Biochemist: The target is a heme-binding protein from Gammaproteobacteria.

Target sequence: MARSLMENTMKYPLSLLFLCLLPGIATAVTPSTTHDMNIELATSLAKETLEQCRKLGKNGVVAVVDRGGNPVVILRGDNVGPHNTQAAQRKAYTALSTKTATLQLAKNARATPDTTNLNTVGDLLLLGGGVPVSYQQQVIGALGVAGMGGPEFDEKCALQAIATVLPAR

Starting minibinder sequence: GSKYKFEDDYDALEFLFDVLDGEYPADDPEVKKAVKDALAKMPEPQRKEQIEFMKKYAEFRKILQ

Predicted starting complex, target first:
């Protein structure tokens, strides 16, 4: 009776079936993940922005928006005019929407005829002081700064705050 | 004329926010004229939107009149 020889020939189908069931395919189709702004990061960015401006002798409003453009934190320095609260939010929204600092966006628009009409349309504000916040090559939100004595000061405070709070991210 | 000159609507926009921030005396006839000249640099509908924005703040409504 050659029972042992016939049993060896049935092992190949099981090996092929087991190899076809390896899980490599199942891990290739998953939803992407994104980083997002949260309240603790937004608060740290807003407080640091005011502190950086205070070191320059400046006082103003800081708005932080998340990936969806939702305000997360707004900090208004004492006695800052209410128009700057709206301006800070619009600058943040503009920087988020365009993924571009609003000072640079204004410079680009002045140099390029096809973008010269974006100035002050609706929720946009092409005045320096809006800066996207990036983490691991994703824009996760934005800062908007207003009332610090000019668009360059507004932007400087935001950039210095981001560098302090998110130096390597 | 006016001693304030604006190269484009972005330059004008920056000046208008400086006025709102109190960098210029709002009751100075030269500043009032400069505000009107700055607004005139803005194309529609941006000019109308900027005027409405400035009107939201009572201390600046007189400068627009």

Every structure and binding outcome discussed here is computed, not measured.

What is the net effect on binding of p.Phe17Tyr + p.Glu49Asn in the starting binder, our first reference?

Structural biologist: Essentially none is predicted, so the reference stays. In the binder's first helix, Tyr17 covers target Ala87, Leu125 and Leu127, as phenylalanine does. In the third helix, Glu49 hydrogen-bonds to the backbone of target Gly122, whereas the shorter Asn49 finds no lasting partner.

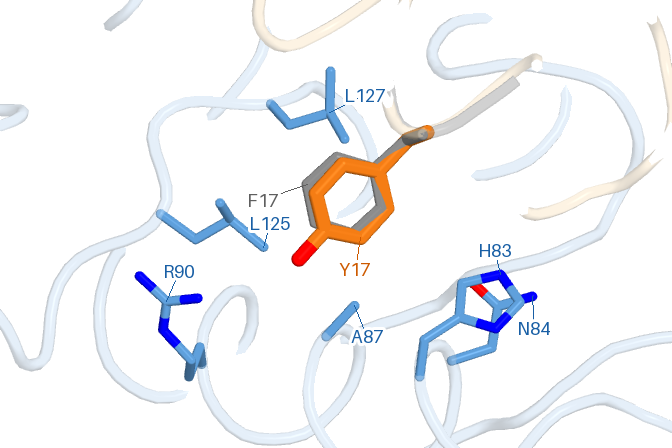
Binder p.Phe17Tyr, with the old side chain gray, the new one orange, and target residues including Ala87, Leu125 and Leu127 blue. Here and below, any dashes link polar atoms that lie close in one sampled model; a bond that most other predictions lack is treated as absent in the text.

Biochemist: Is it true that p.Asp9Val would impair recognition of the target?

Structural biologist: True, predicted recognition suffers badly. Binder Asp9, in the first helix, makes a backbone hydrogen bond to target Asn119, and with valine the binder cannot be placed reliably. Valine has the same backbone groups, so its greasy, branched side chain may disturb the local geometry.

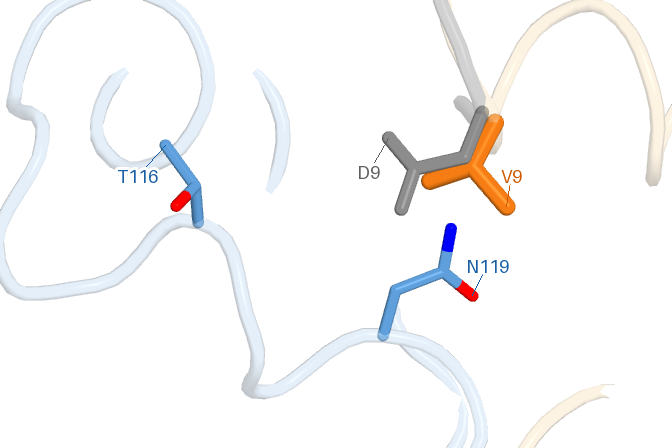
Binder p.Asp9Val, overlaid on the earlier pose beside target Thr116 and Asn119.

Biochemist: Does p.Phe17Tyr alone improve or worsen binding?

Structural biologist: It improves predicted binding and becomes the reference. The ring keeps target Ala87, Leu125 and Leu127 and adds His83, so a hydroxyl-tipped aromatic seems to suit this hydrophobic patch with its polar rim. Binder Glu49 also gains a salt bridge to target Arg90, which may be why pairing tyrosine with Asn49 hides the benefit.

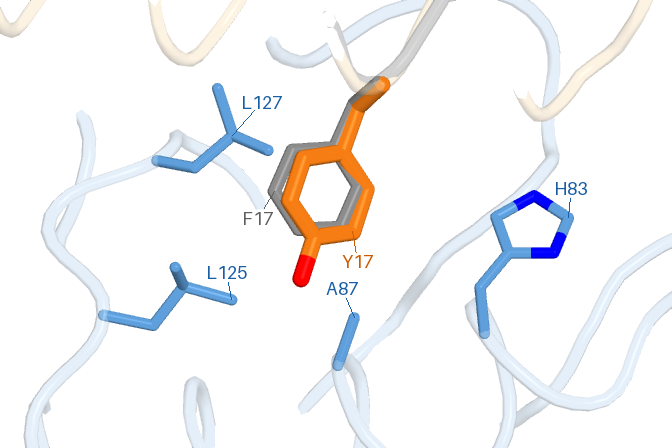
Binder p.Phe17Tyr with target His83, Ala87, Leu125 and Leu127.

Biochemist: Does p.Leu13Lys + p.Phe60Leu lose or gain affinity relative to the reference?

Structural biologist: It loses a great deal of predicted affinity, and no dependable binding mode emerges. In the reference, binder Leu13 rests against target Leu125, and Phe60, in the binder's fourth helix, against target His83. Either a charge beside a hydrophobic surface or the missing ring could be responsible.

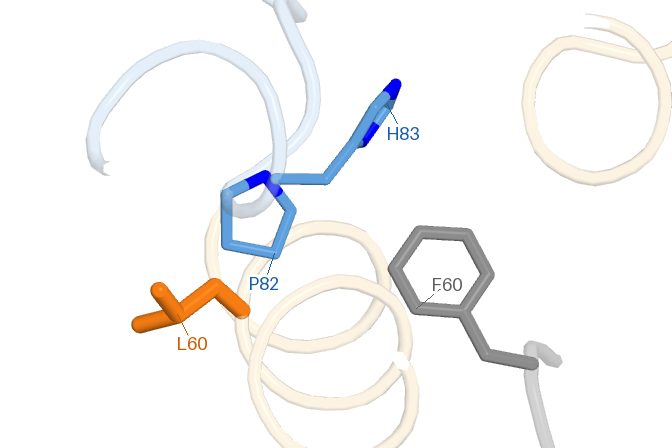
Binder p.Phe60Leu, overlaid on the earlier pose beside target Pro82 and His83.

Biochemist: Which direction does binding move with p.Glu49Asn + p.Ala58Pro?

Structural biologist: Upward in the prediction, and both mutations enter the reference. Binder position 49 gives up its salt bridge to target Arg90 and only grazes Gly122, while binder Gln46 gains hydrogen bonds to target Arg90 and the Leu124 backbone. Binder position 58, in the fourth helix, has no stable target contact before or after. The rearrangement may repay the lost bridge, but neither mutation can take sole credit.

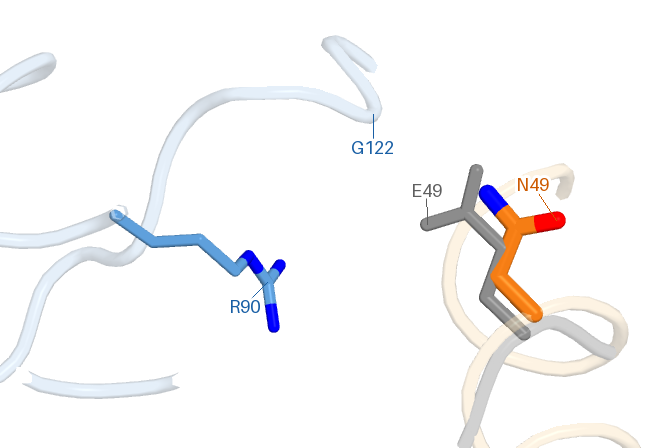
Binder p.Glu49Asn with target Arg90 and Gly122.

Biochemist: Is binding enhanced by p.Glu7Lys + p.Pro43Asn?

Structural biologist: No, predicted binding is greatly diminished, and the binder's placement becomes uncertain. Both positions lie in binder loops, where Glu7 forms a salt bridge with target Arg110 and Pro43 leans on target Asn119 and Thr120. Lysine could repel that arginine, though the effect of losing proline cannot be separated out.

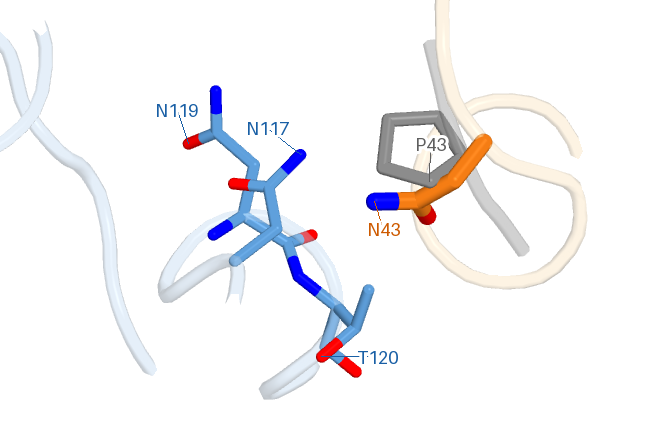
Binder p.Pro43Asn, overlaid on the earlier pose beside target Asn117, Asn119 and Thr120.

Biochemist: What is the net effect of p.Pro43Asn + p.Glu59Val?

Structural biologist: A large predicted loss. Proline's packing gives way to a light touch of Asn43 on target Asn117 and Thr120. Despite new hydrogen bonds elsewhere, binder Gln46 loses those to target Arg90 and the Asn119 backbone, and binder Tyr17 leaves target His83. Neither residue at binder position 59 steadily contacts the target, but valine might destabilize its helix.

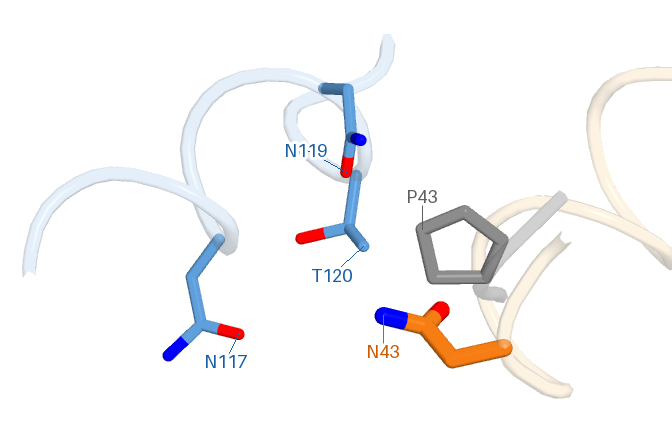
Binder p.Pro43Asn with target Asn117, Asn119 and Thr120.

Biochemist: Would p.Ile51Leu + p.Lys55Glu impair recognition?

Structural biologist: Yes, severely, according to the prediction. These positions in the binder's third helix have no persistent target contact in either form, yet binder Gln46 loses hydrogen bonds to target Arg90 and the backbones of Asn119 and Val121. That suggests an indirect effect on how the helix sits.

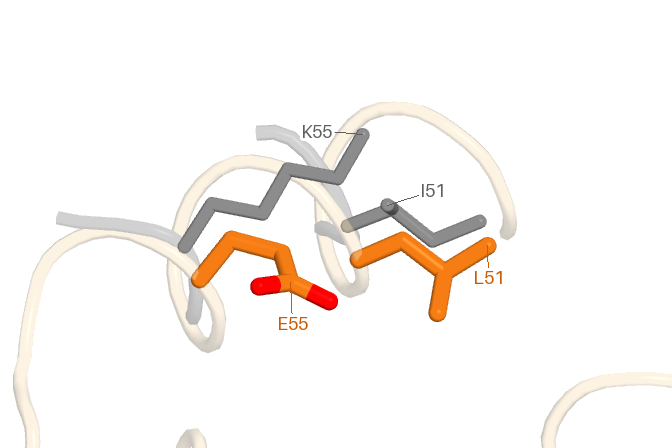
Binder p.Ile51Leu + p.Lys55Glu, with no target residue near enough to draw.

Biochemist: Can you tell me whether p.Ala12Leu + p.Pro43Asn improves or worsens binding?

Structural biologist: It greatly improves predicted binding, and this variant becomes the reference. Binder position 43 trades packing against target Asn119 and Thr120 for a hydrogen bond to Asn117. Binder Tyr10 and Gln46 both gain hydrogen bonds to the backbone of target Thr116, although binder Leu13 loosens from target Leu125. Position 12, in the binder's first helix, makes no steady target contact as alanine or leucine, so any contribution may come through internal packing. Since Asn43 also appears in much poorer variants, its value seems to depend on the accompanying mutation.

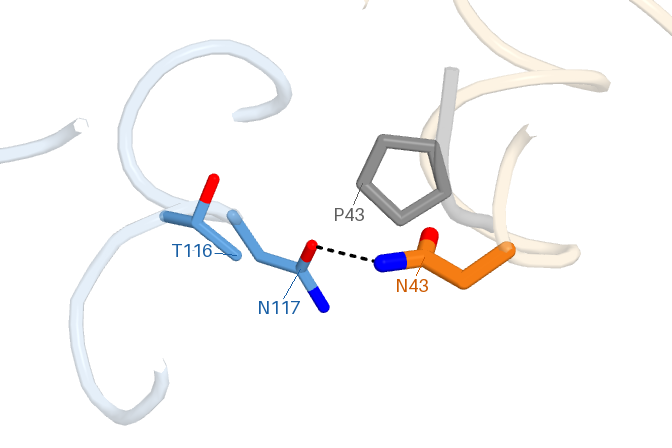
Binder p.Pro43Asn with target Thr116 and Asn117, the old binder overlaid on the new pose.

Biochemist: Does p.Leu13Ile lose or gain affinity?

Structural biologist: It loses heavily in computed affinity. Leucine only skims target Leu125, and isoleucine skims Leu125 and Asn119. Farther away, the hydrogen bonds from binder Asn43 to target Asn117 and from binder Gln46 to the target Thr116 backbone disappear. Branching close to the helix backbone may shift how the binder settles.

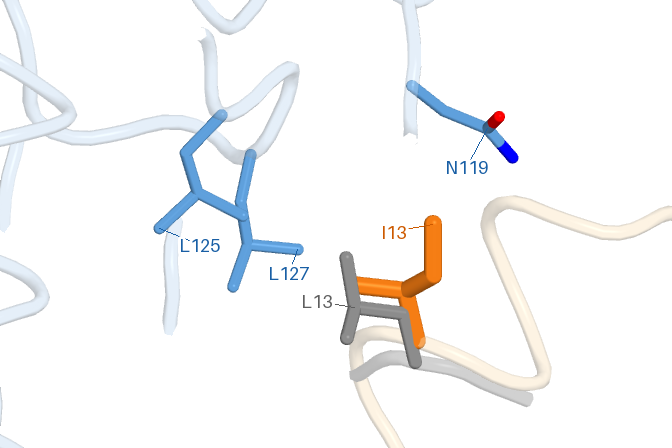
Binder p.Leu13Ile with target Asn119, Leu125 and Leu127.

Biochemist: Which way does binding move with p.Tyr10Trp + p.Leu13Met?

Structural biologist: Sharply downward, as modelled. Tyr10, in the binder's first helix, nestles among target Ala106, Arg110, Thr116, Asn119 and Leu126. Tryptophan keeps most of that packing but moves the hydrogen bond from the backbone of target Thr116 to that of Leu126. Binder Met13 settles against target Leu127, and binder Gln46 loses its bonds to target Thr116. Either replacement could be displacing the binder from that threonine.

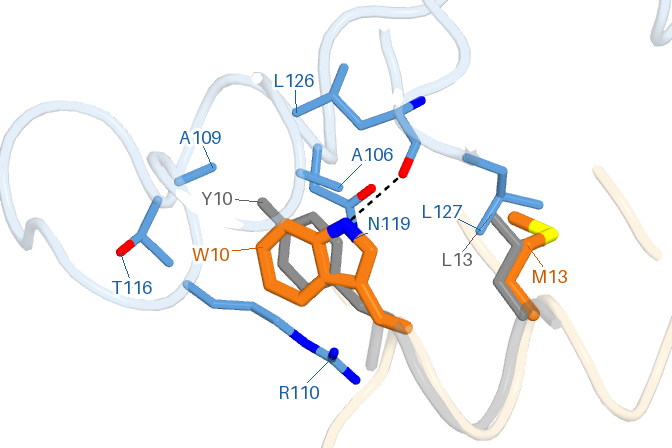
Binder p.Tyr10Trp + p.Leu13Met with target residues including Arg110, Thr116, Leu126 and Leu127.

Biochemist: Does p.Asp9Leu enhance binding?

Structural biologist: No, it is expected to be much weaker. Leucine lies against target Asn119, but its side chain cannot supply aspartate's hydrogen bond, and binder Asn49 loses its bond to the backbone of that same target residue. Together with the valine result, this suggests that binder position 9 needs a polar group.

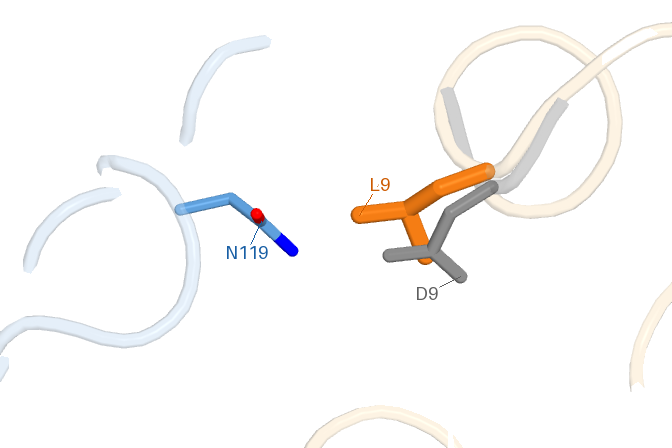
Binder p.Asp9Leu with target Asn119.

Biochemist: What net effect does p.Tyr10Glu + p.Pro45Ser have?

Structural biologist: A large loss in modelled binding. Of the tyrosine's target partners, Glu10 keeps only Ala106. In the binder's third helix, Ser45 hydrogen-bonds to target Asn117, which proline merely brushes. The binder shifts, however, breaking the Asp9 bond to target Asn119 and the Asp11 salt bridge to target Arg110. Glutamate is probably a poor substitute for a broad ring, even near an arginine.

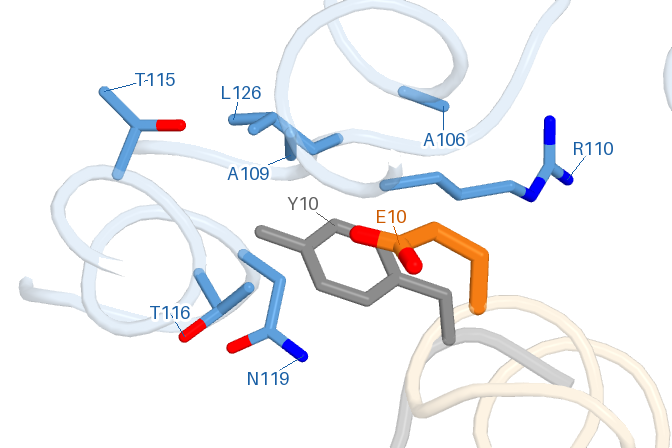
Binder p.Tyr10Glu with target residues including Ala106, Arg110, Thr116 and Leu126.

Biochemist: True or false: p.Tyr10Asp + p.Asn49Ala would impair recognition?

Structural biologist: True, the predicted impairment is severe, with no trustworthy arrangement of the complex. Aspartate removes the binder's Tyr10 ring. Alanine removes the amide of binder Asn49, which in the current reference bonds to the target Asn119 backbone and rests on Thr120. Both losses plausibly matter.

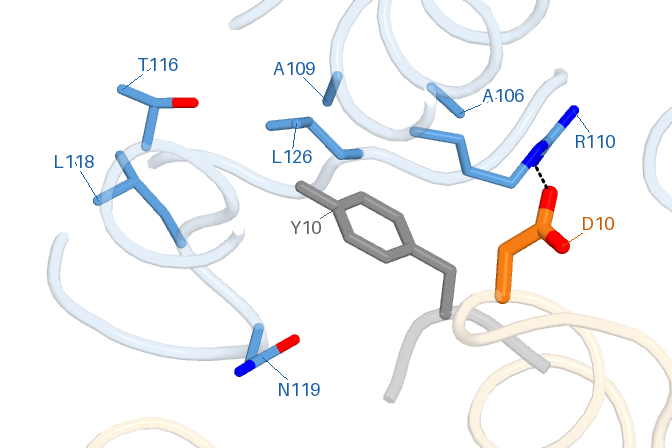
Binder p.Tyr10Asp with target residues including Arg110, Thr116, Asn119 and Leu126.

Biochemist: Can you tell me whether p.Asp9Phe + p.Tyr17Gln improves or worsens binding to the target?

Structural biologist: It worsens it drastically in the prediction, which leaves the binding mode unresolved. Phenylalanine lacks the carboxylate that suits target Asn119, and glutamine lacks the ring that covers target His83, Ala87, Leu125 and Leu127. Each seems mismatched to its site, though their shares of the loss are unknown.

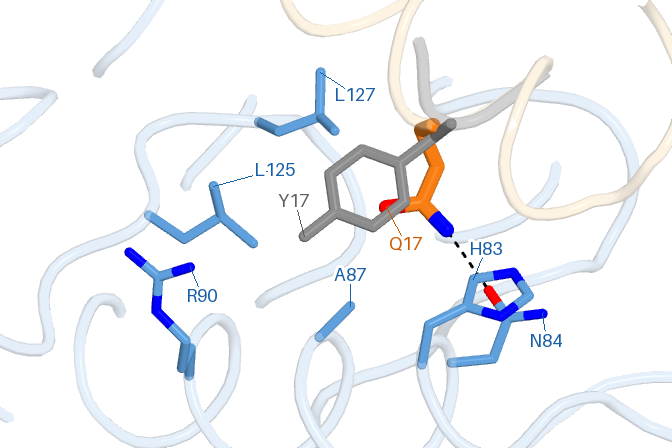
Binder p.Tyr17Gln with target residues including His83, Ala87, Leu125 and Leu127.

Biochemist: Relative to the reference, does p.Tyr10Ala lose or gain affinity?

Structural biologist: Predicted affinity drops steeply. Alanine makes only glancing contact with target Ala106, Arg110, Leu126 and Leu127, and has no hydroxyl for the Thr116 backbone. Binder Gln46 also loses a hydrogen bond to target Thr116 and its packing against Thr120. This mutation isolates binder Tyr10 and supports its role as an anchor.

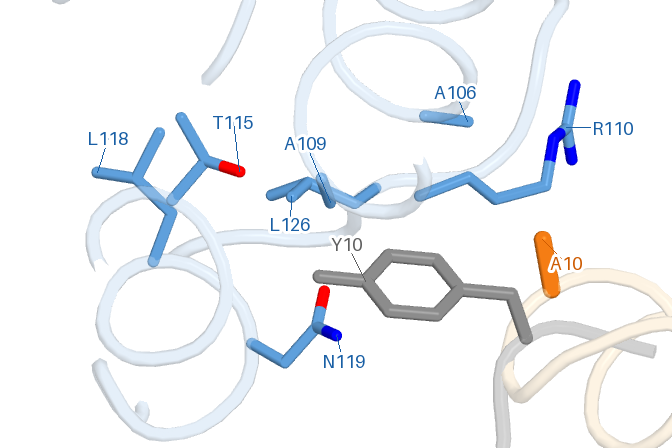
Binder p.Tyr10Ala with target residues including Ala106, Arg110 and Leu126.

Biochemist: In which direction does p.Asn49Leu move binding?

Structural biologist: Far downward, by the prediction. Leucine still meets target Thr120, but the hydrogen bond to the target Asn119 backbone goes, and binder Asp9 loses its own bond to that asparagine. Leucine and asparagine are similar in shape, so the amide is probably what matters here.

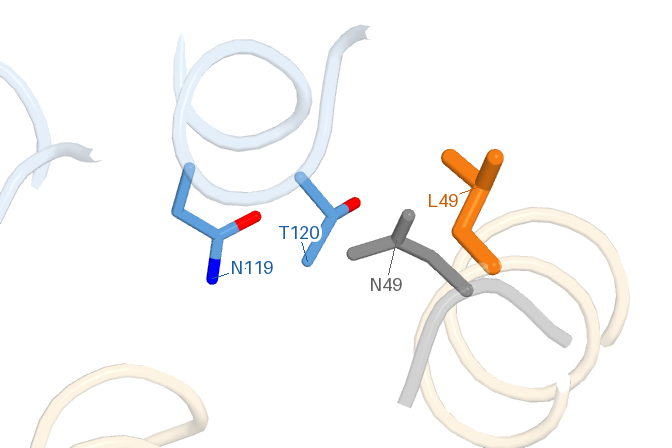
Binder p.Asn49Leu with target Asn119 and Thr120.

Biochemist: Is binding enhanced in the p.Asn43Pro + p.Lys55Glu variant?

Structural biologist: No, computed binding is much diminished. The restored proline gives up the hydrogen bond to target Asn117 without regaining its earlier packing, and binder Tyr10 and Gln46 lose their bonds to the target Thr116 backbone. Binder position 55 still has no stable target partner, but Glu55 also occurs in another poor variant, so proline cannot take all the blame.

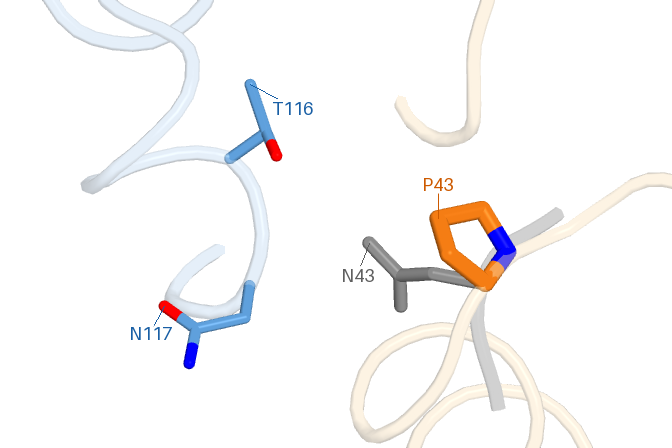
Binder p.Asn43Pro with target Thr116 and Asn117.

Biochemist: What is the net effect of p.Asn43Gly + p.Pro45Ala?

Structural biologist: A large predicted loss. Binder Gly43 loses the bond to target Asn117, while binder Ala45 sits more firmly against target Thr120 than proline does. Other contacts form, but binder Tyr10 and Gln46 again lose their bonds to the target Thr116 backbone. Both mutations add backbone freedom, which may loosen the entry into the binder's third helix.

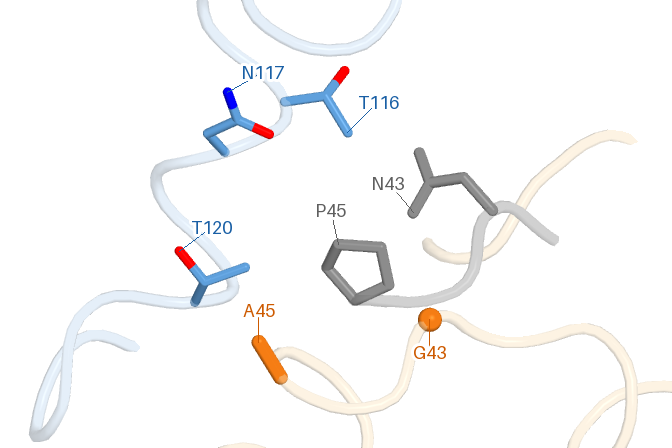
Binder p.Asn43Gly + p.Pro45Ala with target Thr116, Asn117 and Thr120.

Biochemist: Which design is best overall?

Structural biologist: The one carrying p.Ala12Leu + p.Phe17Tyr + p.Pro43Asn + p.Glu49Asn + p.Ala58Pro. It is predicted to bind far better than the starting design, and its interface is modelled with confidence.

Final sequence: GSKYKFEDDYDLLEFLYDVLDGEYPADDPEVKKAVKDALAKMNEPQRKNQIEFMKKYPEFRKILQ

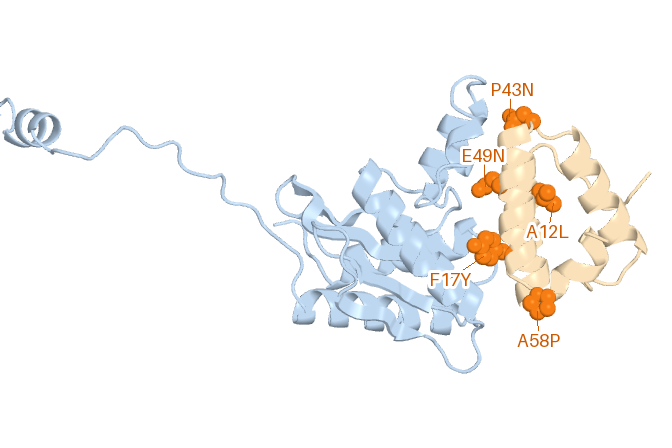
The whole final complex, with the target pale blue, the binder pale orange, and side chains that differ from the start as orange spheres.

Biochemist: What does this target want from a binder?

Structural biologist: The predictions favor tyrosine anchors on the binder's first helix. Tyr10 fits among target Ala106, Arg110, Asn119 and Leu126 while bonding to the Thr116 backbone, and binder Tyr17 covers target His83, Ala87, Leu125 and Leu127.

Around them, the predictions favor polar partners for the target stretch from Thr116 to Thr120: binder Asp9 and Asn49 for target Asn119, binder Gln46 for target Thr116, and binder Asn43 for target Asn117. The binder's asparagines appear to depend on context, since Asn43 arrives in an improved variant only with Leu12, and Asn49 only with Pro58. Binder Asp8 and Asp11 also pair with target Arg110, and binder Asp21 bonds to target His83 and Asn84, although no variant tests these aspartates or Gln46 directly.

On the binder, the predictions argue against hydrophobic side chains at positions 9 and 49, trimming the ring at 10, and isoleucine at 13. Charge reversals at 7 and 55 and loss of the ring at 17 also look unfavorable, but are seen only alongside other mutations. Even positions with little target contact deserve care, because changes there can disrupt the modelled hydrogen bonds across the interface.